A protein surface made largely of aromatic and aliphatic side chains poses a particular chemical problem. Burying it can release ordered water, but it offers few polar groups to hold a partner in one orientation. The site considered here, a set of strands and loops on a peptidase S24/S26A/S26B/S26C domain-containing protein from Actinomycetes, was such a surface, and the binder was a nanobody (VHH). All structures and binding effects described here were predicted by computation, and none was measured in a laboratory.

Target sequence: MITAVRVTGDSMIPALRPGDWLLVRRGAAIRPGDVVVARRPHGLIVKRAFRLTDEGWWVESDNQRAPGRQDSWNFGAVPADDVVGRVVARYWPWPLRLFWRAR

Starting nanobody sequence: QVKLQESGGGLVQPGESLTLSCAVSVRISDLLPMGWYRQAPGKQREMVASINHAGRTGYLDSVKGRFTVSRDNTKNTVKLQMNSLKPEDTAIYYCNALRVSGYYFSFYWGQGTQVTVSS

Backbone model:
């Protein structure tokens, strides 16, 4: 199922900016390099998945200089069940941008 | 499945105004961004104005302040108000929309409506 999610922080600049609207394919299989949406105790986050560990996906902010950023360096790996899905497109602002994968 | 039908094009003099309308065959609330593209003879199709489901708008720089896009979910229409028209605005104008359905998303295009601004 594809759902829409709005970016609210600056931790994914330059790939994603606050106010961007994303299409997320829920339940998608995740590969290294994917941008993902994950559950955290205080809400959803958008991060880049780097590697799968025994404890889940290690995720990182693209913008390591963002104030108040938190990623797996802060909270460890995200359990697989807490990975909501893969970002497949930014549909706002225009124009549409696809997040390609190698097949 | 989604039909978009443009109307309101025509021939006008420089400085005049036109309102384009796009009728949609499904509930417009089921669509994410909608907008207007144009294509002049011999040129690439370009985005003119867009509006998302939250009411945010975006415009091509050359039309900012002259064109206004709006979306009426109850009338299932998207409109483009074009003021202070210039010969450079002459093109076929296309309505476009993004729909998400389950695990898929698709773009839809109208047939286009001609706008001609005499030189």
């Amino acid at each position: 199922m594809i759902t829409a999610v709005r970016v609210t922080g600056d931790s994914m600049i330059p790939a994603l900016r606050p106010g961007d609207w994303l299409l997320v394919r829920r339940g998608a299989a995740i590969r290294p390099g994917d941008v993902v949406v994950a559950r955290r105790p205080h809400g959803l986050i958008v991060k880049r998945a780097f590697r799968l560990t025994d404890e889940g996906w290690w995720v990182e902010s693209d913008n390591q200089r963002a104030p108040g950023r938190q990623d797996s360096w802060n909270f460890g790996a995200v359990p697989a069940d807490d990975v909501v899905g893969r970002v497949v497109a930014r549909y706002w602002p225009w124009p549409l941008r696809l997040f390609w994968r190698a097949r | 499945q989604v039909k978009l039908q443009e109307s309101g094009g025509g021939l006008v003099q420089p400085g005049e105004s036109l309102t384009l309308s796009c009728a949609v065959s499904v509930r417009i609330s089921d669509l994410l961004p909608m907008g207007w593209y144009r294509q002049a003879p011999g040129k690439q199709r370009e985005m003119v104005a867009s509006i998302n489901h939250a009411g945010r708008t975006g415009y091509l720089d050359s039309v900012k302040g002259r064109f206004t896009v709006s979306r009426d979910n109850t009338k299932n229409t998207v409109k483009l108000q074009m003021n202070s028209l210039k010969p450079e605005d002459t093109a076929i104008y296309y309505c476009n929309a993004l729909r998400v359905s389950g695990y898929y998303f698709s773009f839809y295009w109208g047939q286009g409506t001609q706008v001609t601004v005499s030189s």

Residues are numbered sequentially along each chain, not by an antibody convention. The starting nanobody could not be placed on the target with confidence. Each round altered the current lead, the best design up to that point, and was judged against it.

In round 1, P33A in the nanobody's CDR1 was predicted to be advantageous. With proline there had been no reliable binding geometry, whereas the alanine variant settled with its methyl group against the target's W94. Proline restricts the backbone and lacks an amide hydrogen, so removing it may have let this segment fit the site, although there were no earlier contacts to compare. The variant became the current lead.

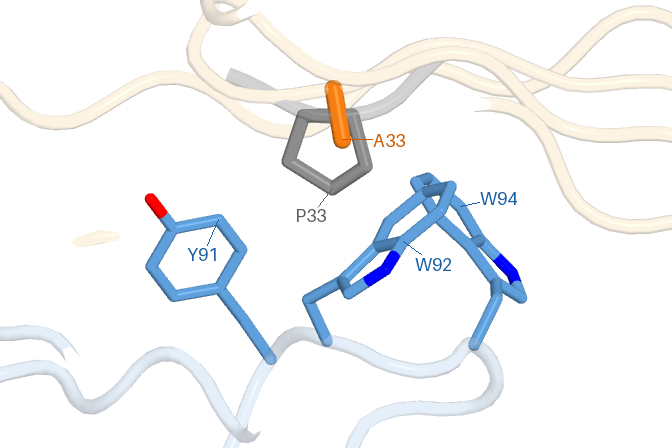
P33A is shown with target residues Y91, W92 and W94, with the old side chain in gray, the new one in orange and the target's residues in blue. These views use one predicted model apiece and draw its polar contacts as dashes; only those that persist from model to model count as bonds in the text.

Round 2 introduced G58L in CDR2, which was predicted to be tolerated, with no real gain or loss. Glycine had only grazed the target's W92, while leucine lay against W92, P93 and W94. A nonpolar side chain suits those rings, and the contacts did not explain why the added coverage brought no benefit. The lead kept G58.

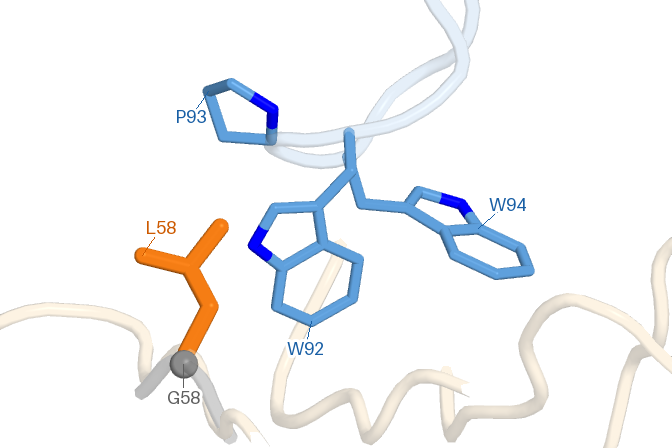
G58L is shown beside target residues W92, P93 and W94.

The CDR3 substitution V100F, in round 3, was predicted to be severely damaging. Valine had rested against I2 and L23 on the target's strands, and with phenylalanine no dependable complex emerged. Both side chains are hydrophobic, so the likely difficulty was shape: a benzyl group may not fit where a compact branched one did. V100 was retained.

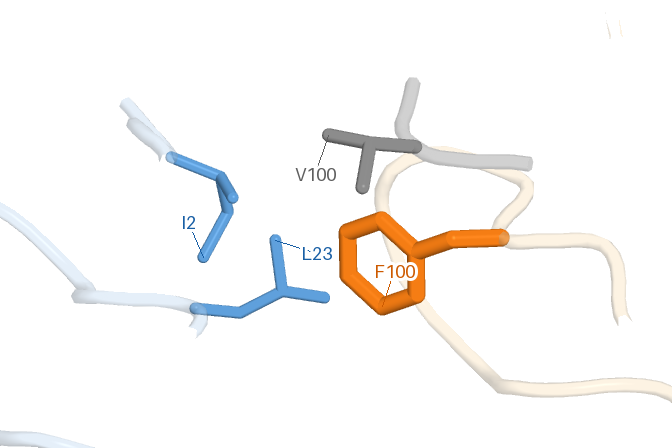
V100F is shown with target residues I2 and L23.

Round 4 combined T57N in CDR2 with F105L in CDR3, and the pair was predicted to be highly damaging. The nanobody's T57 had been at the fringe of the target's W92, whereas F105 had pressed against the target's L23, L96 and L98. The variant had no trustworthy placement. Loss of the aromatic ring was the more obvious suspect, but this round could not separate the two substitutions. Neither was kept.

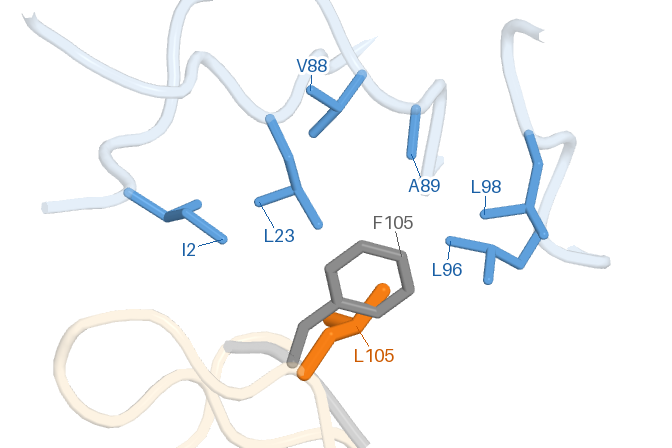
F105L is shown among target residues I2, L23, V88, A89, L96 and L98.

Round 5 made A33V in CDR1, a change predicted to be strongly advantageous. Alanine had reached only the target's W94, but valine met Y91, W92 and W94 together. Its branched side chain probably filled the space among these aromatic residues more completely than a methyl group could. The nanobody's Y37 and N96 lost their packing against W94, evidently an affordable price. The V33 design became the current lead.

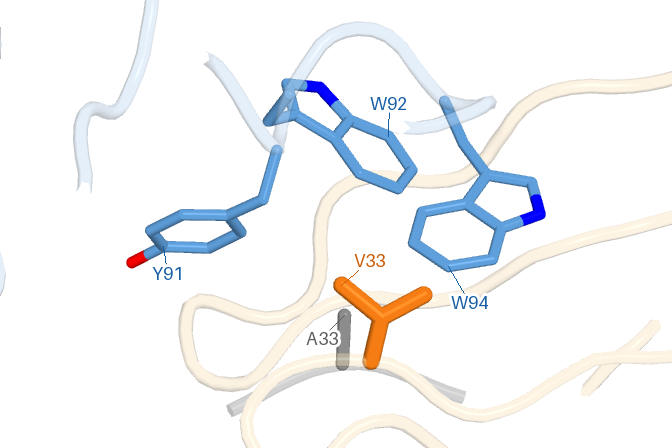
A33V is shown with target residues Y91, W92 and W94.

In round 6, G58R in CDR2 together with F105H in CDR3 was predicted to be damaging. Where glycine had scarcely met the target, arginine lay along W92 and P93 and formed a hydrogen bond to the backbone of W94. Histidine, however, kept only L23 of the target leucines that F105 had covered, giving up L96 and L98. A smaller, more polar ring is a poorer match for leucines, and that loss may have outweighed anything arginine added, although neither effect was isolated. The lead was unchanged.

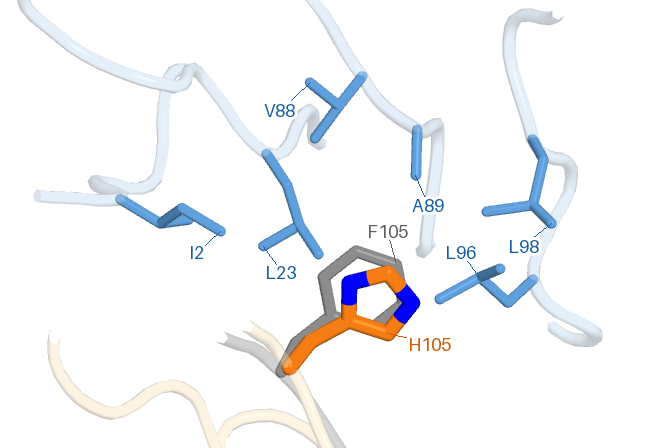
F105H is shown with target residues I2, L23, V88, A89, L96 and L98.

A large, damaging effect was predicted for round 7, which paired V33L in CDR1 with R56F in CDR2. Leucine touched only the target's W92, losing valine's contacts with Y91 and W94. Phenylalanine preserved arginine's contact with W92 and also reached the target's R6. The nanobody's arrangement around W94 shifted as well: Y37 exchanged its hydrogen bond for packing, M47 came into contact, and S50 and L98 fell away. The longer leucine may have displaced the aromatic cluster, but R56F could have contributed. Both were discarded.

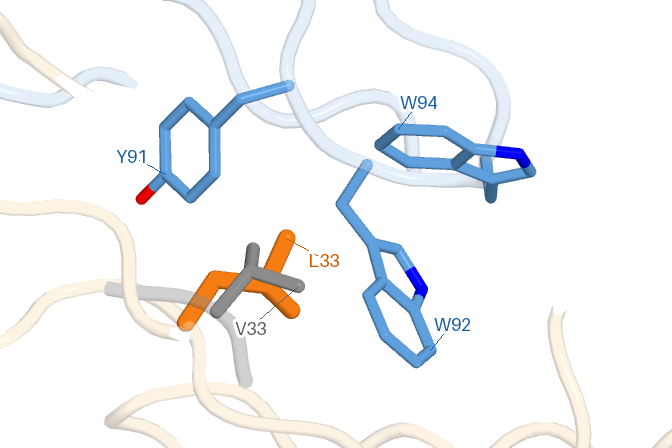
V33L is shown next to target residues Y91, W92 and W94.

Round 8 tested N52S in CDR2, and it was predicted to be very damaging. Serine still lay against the target's W92, as asparagine had, so the visible loss was next door. The nanobody's H53 no longer packed with the target's W21 and Y91, and its hydrogen bond to Y91 disappeared. A new contact between F105 and the target's V88 did not compensate. Asparagine side chains often stabilize turns, and N52 may have held the loop so that H53 faced its partners. N52 stayed.

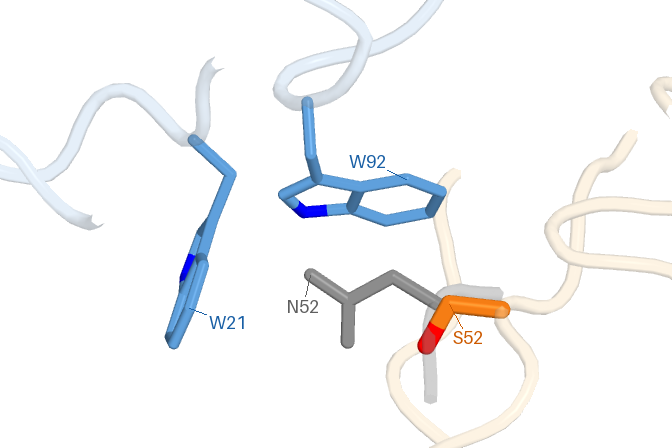
N52S is shown with target residues W21 and W92.

For round 9, V33L in CDR1 was joined by L98T in CDR3, and the prediction was again one of severe damage. In the lead, V33 had contacted the target's Y91, W92 and W94, and the nanobody's L98 had contacted the target's Y91, W94 and L96. The variant could not be positioned reliably. Threonine is shorter and more polar than leucine, so both substitutions may have disturbed the packing around the same rings. V33L had now appeared in two poor variants, but never alone. The lead stood.

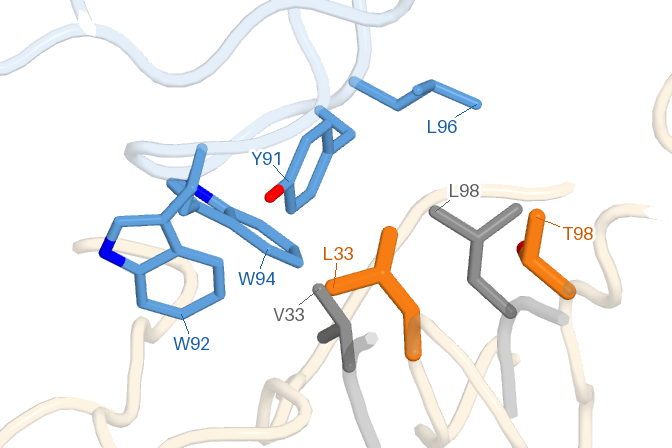
V33L and L98T are shown with target residues Y91, W92, W94 and L96.

Round 10 brought together G58L in CDR2 and F107V in CDR3, a combination predicted to be advantageous. Leucine again replaced glycine's marginal contact with coverage of the target's W92, P93 and W94. Valine kept phenylalanine's contact with W94 but gave up the target's L96, as did the nanobody's L98. G58L had been neutral in round 2, before V33 was present, so the gain could have come from its new context, from the smaller residue at 107, or from both. Both substitutions entered the current lead.

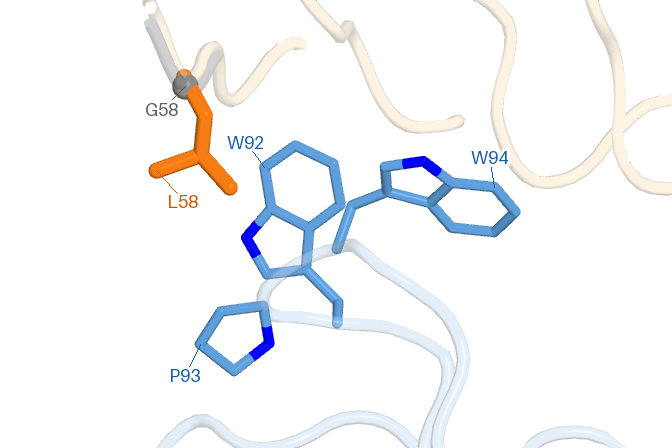
G58L is shown with target residues W92, P93 and W94.

R56G, the CDR2 substitution of round 11, was predicted to be tolerated, leaving the design about level with the lead. Arginine had leaned on the target's W92, and glycine hardly reached it. That contact was apparently dispensable, perhaps because the nanobody's V33, S50, N52 and L58 also met this tryptophan. With nothing gained, R56 remained.

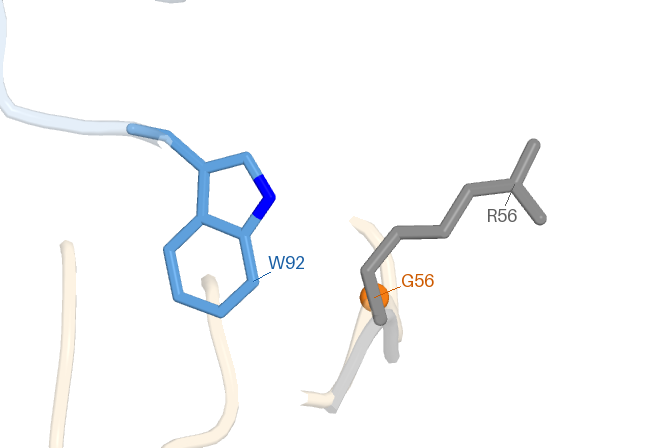
R56G is shown beside the target's W92.

In round 12, T57V in CDR2 was predicted to be tolerated and essentially neutral. Threonine and valine are similar in shape, and each only brushed the target's W92, so replacing a hydroxyl with a methyl group probably buried little new surface. The nanobody's Y103 lost its packing against the target's R25 without evident cost. The lead kept T57.

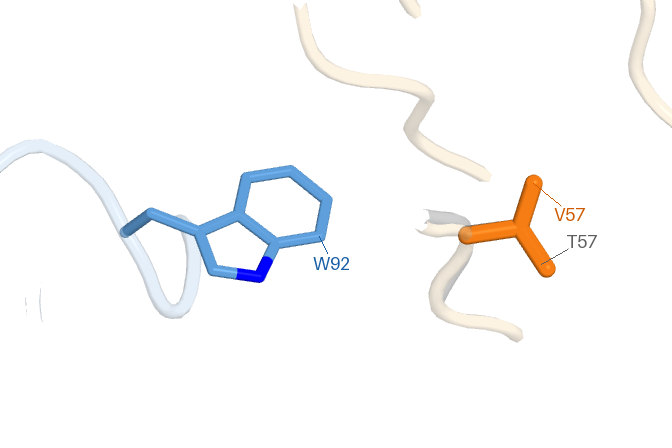
T57V is shown with the target's W92.

Round 13 made H53N in CDR2, which was predicted to be severely damaging. Histidine had packed against the target's W21 and Y91 while hydrogen bonding to Y91, and the asparagine variant yielded no credible complex. Asparagine can form hydrogen bonds but has less reach and no ring to set against aromatic neighbors. The result agreed with round 8, in which the loss of H53's contacts also accompanied a large decline. H53 was retained.

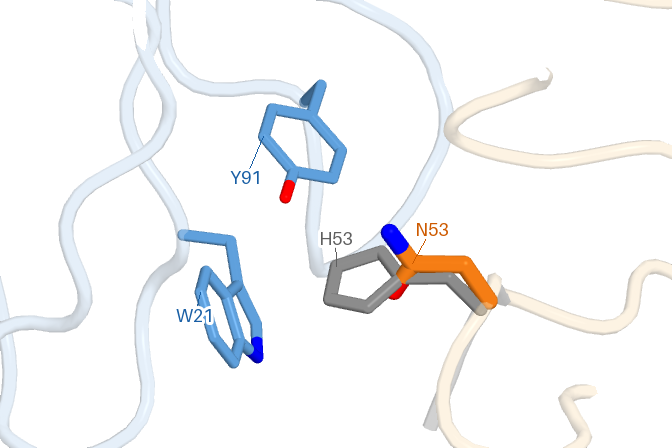
H53N is shown with target residues W21 and Y91, with the variant laid onto the earlier design's pose.

In round 14, I51F in CDR2 was predicted to be tolerated, with no appreciable change. Isoleucine and phenylalanine each made only glancing contact with the target's W92. This position usually points into a nanobody's own core, which could explain why a larger side chain added nothing to the interface. I51 was left in place.

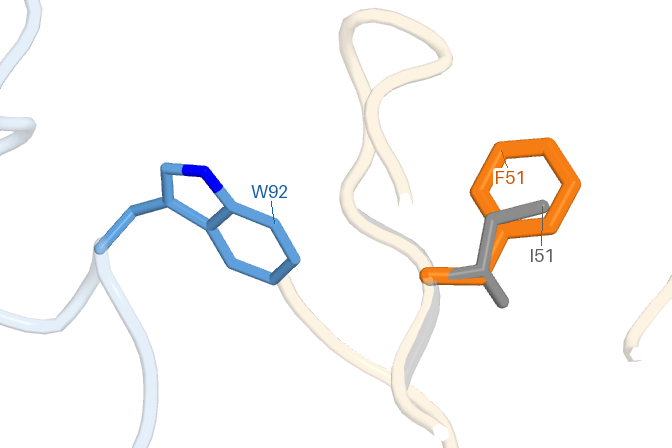
I51F is shown with the target's W92.

Round 15 introduced L98F in the nanobody's CDR3, and this was predicted to be tolerated but no improvement. Phenylalanine kept leucine's contacts with the target's Y91 and W94 and extended to the target's L23 and L96. Meanwhile, the nanobody's Y103 lost both its backbone hydrogen bond and its packing with the target's R25. A gain in one part of the loop may have been offset by the loss in another. The lead kept leucine.

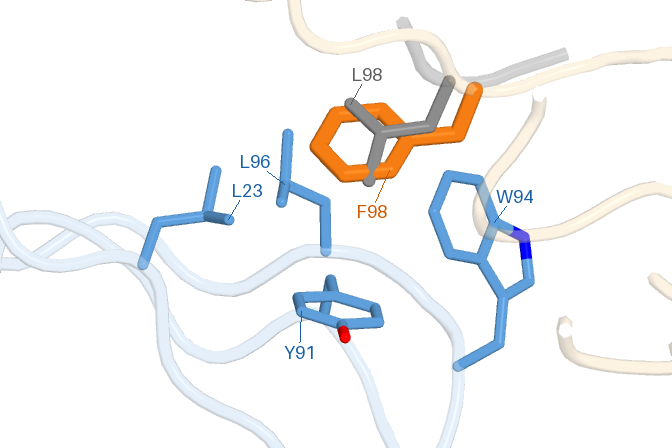
L98F is shown with target residues L23, Y91, W94 and L96.

In round 16, F105L in CDR3 was predicted to be highly damaging. In this lead, phenylalanine had spanned the target's I2, L23, V88, A89, L96 and L98, whereas leucine reached only L23. The nanobody's Y103 also lost its hold on the target's R25, and V107 left W94. A broad nonpolar ring appeared to be needed both to cover this patch and to steady the loop. Made alone, the substitution suggested that F105L could have accounted for the decline in round 4. F105 was kept.

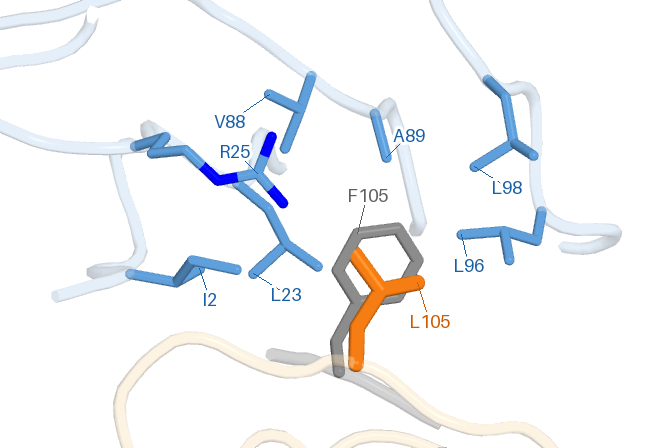
F105L is shown with target residues I2, L23, R25, V88, A89, L96 and L98.

The best design overall was the lead established in round 10, which differed from the start by P33V, G58L and F107V. It was predicted to be far better than the starting nanobody, and its interface was modelled with confidence.

Final nanobody sequence: QVKLQESGGGLVQPGESLTLSCAVSVRISDLLVMGWYRQAPGKQREMVASINHAGRTLYLDSVKGRFTVSRDNTKNTVKLQMNSLKPEDTAIYYCNALRVSGYYFSVYWGQGTQVTVSS

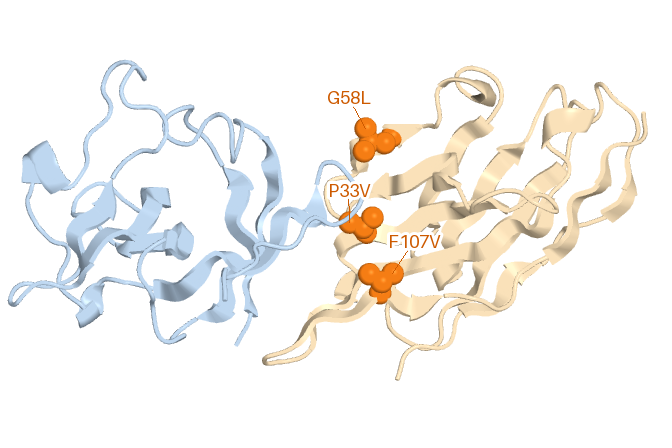
The whole final complex is shown with the target in pale blue, the nanobody in pale orange and the side chains that differ from the start as orange spheres.

The predictions favored a binder that fitted two neighboring parts of this target. The first was the aromatic group of W21, Y91, W92 and W94. Here they favored a compact branched side chain at nanobody position 33, histidine at 53 for both packing and hydrogen bonding, and asparagine at 52, probably to support it. Nanobody position 98 accepted either leucine or phenylalanine, and L58 and V107 were favored as a pair. In the final model, the nanobody's L32 also met the target's Y91, and its framework Y37 hydrogen bonded to W94, though neither was varied.

The second part was the aliphatic patch formed by the target's I2, L23, V88, A89, L96 and L98. It favored phenylalanine at nanobody position 105, with the smaller valine at 100. Backbone hydrogen bonds from the nanobody's G102 and Y103 to the target's I2 and R25 bordered this patch. Nanobody positions 51, 56 and 57 were indifferent to the single substitutions tried.

The predictions argued against proline at nanobody position 33, a bulky ring at 100, and shrinking the side chains at 52, 53 or 105. Leucine at 33, threonine at 98 and histidine at 105 were also suspect, although each was seen only alongside another substitution. Extra contact was not enough by itself: the predictions favored side chains that filled the available space while leaving their neighbors' key contacts intact.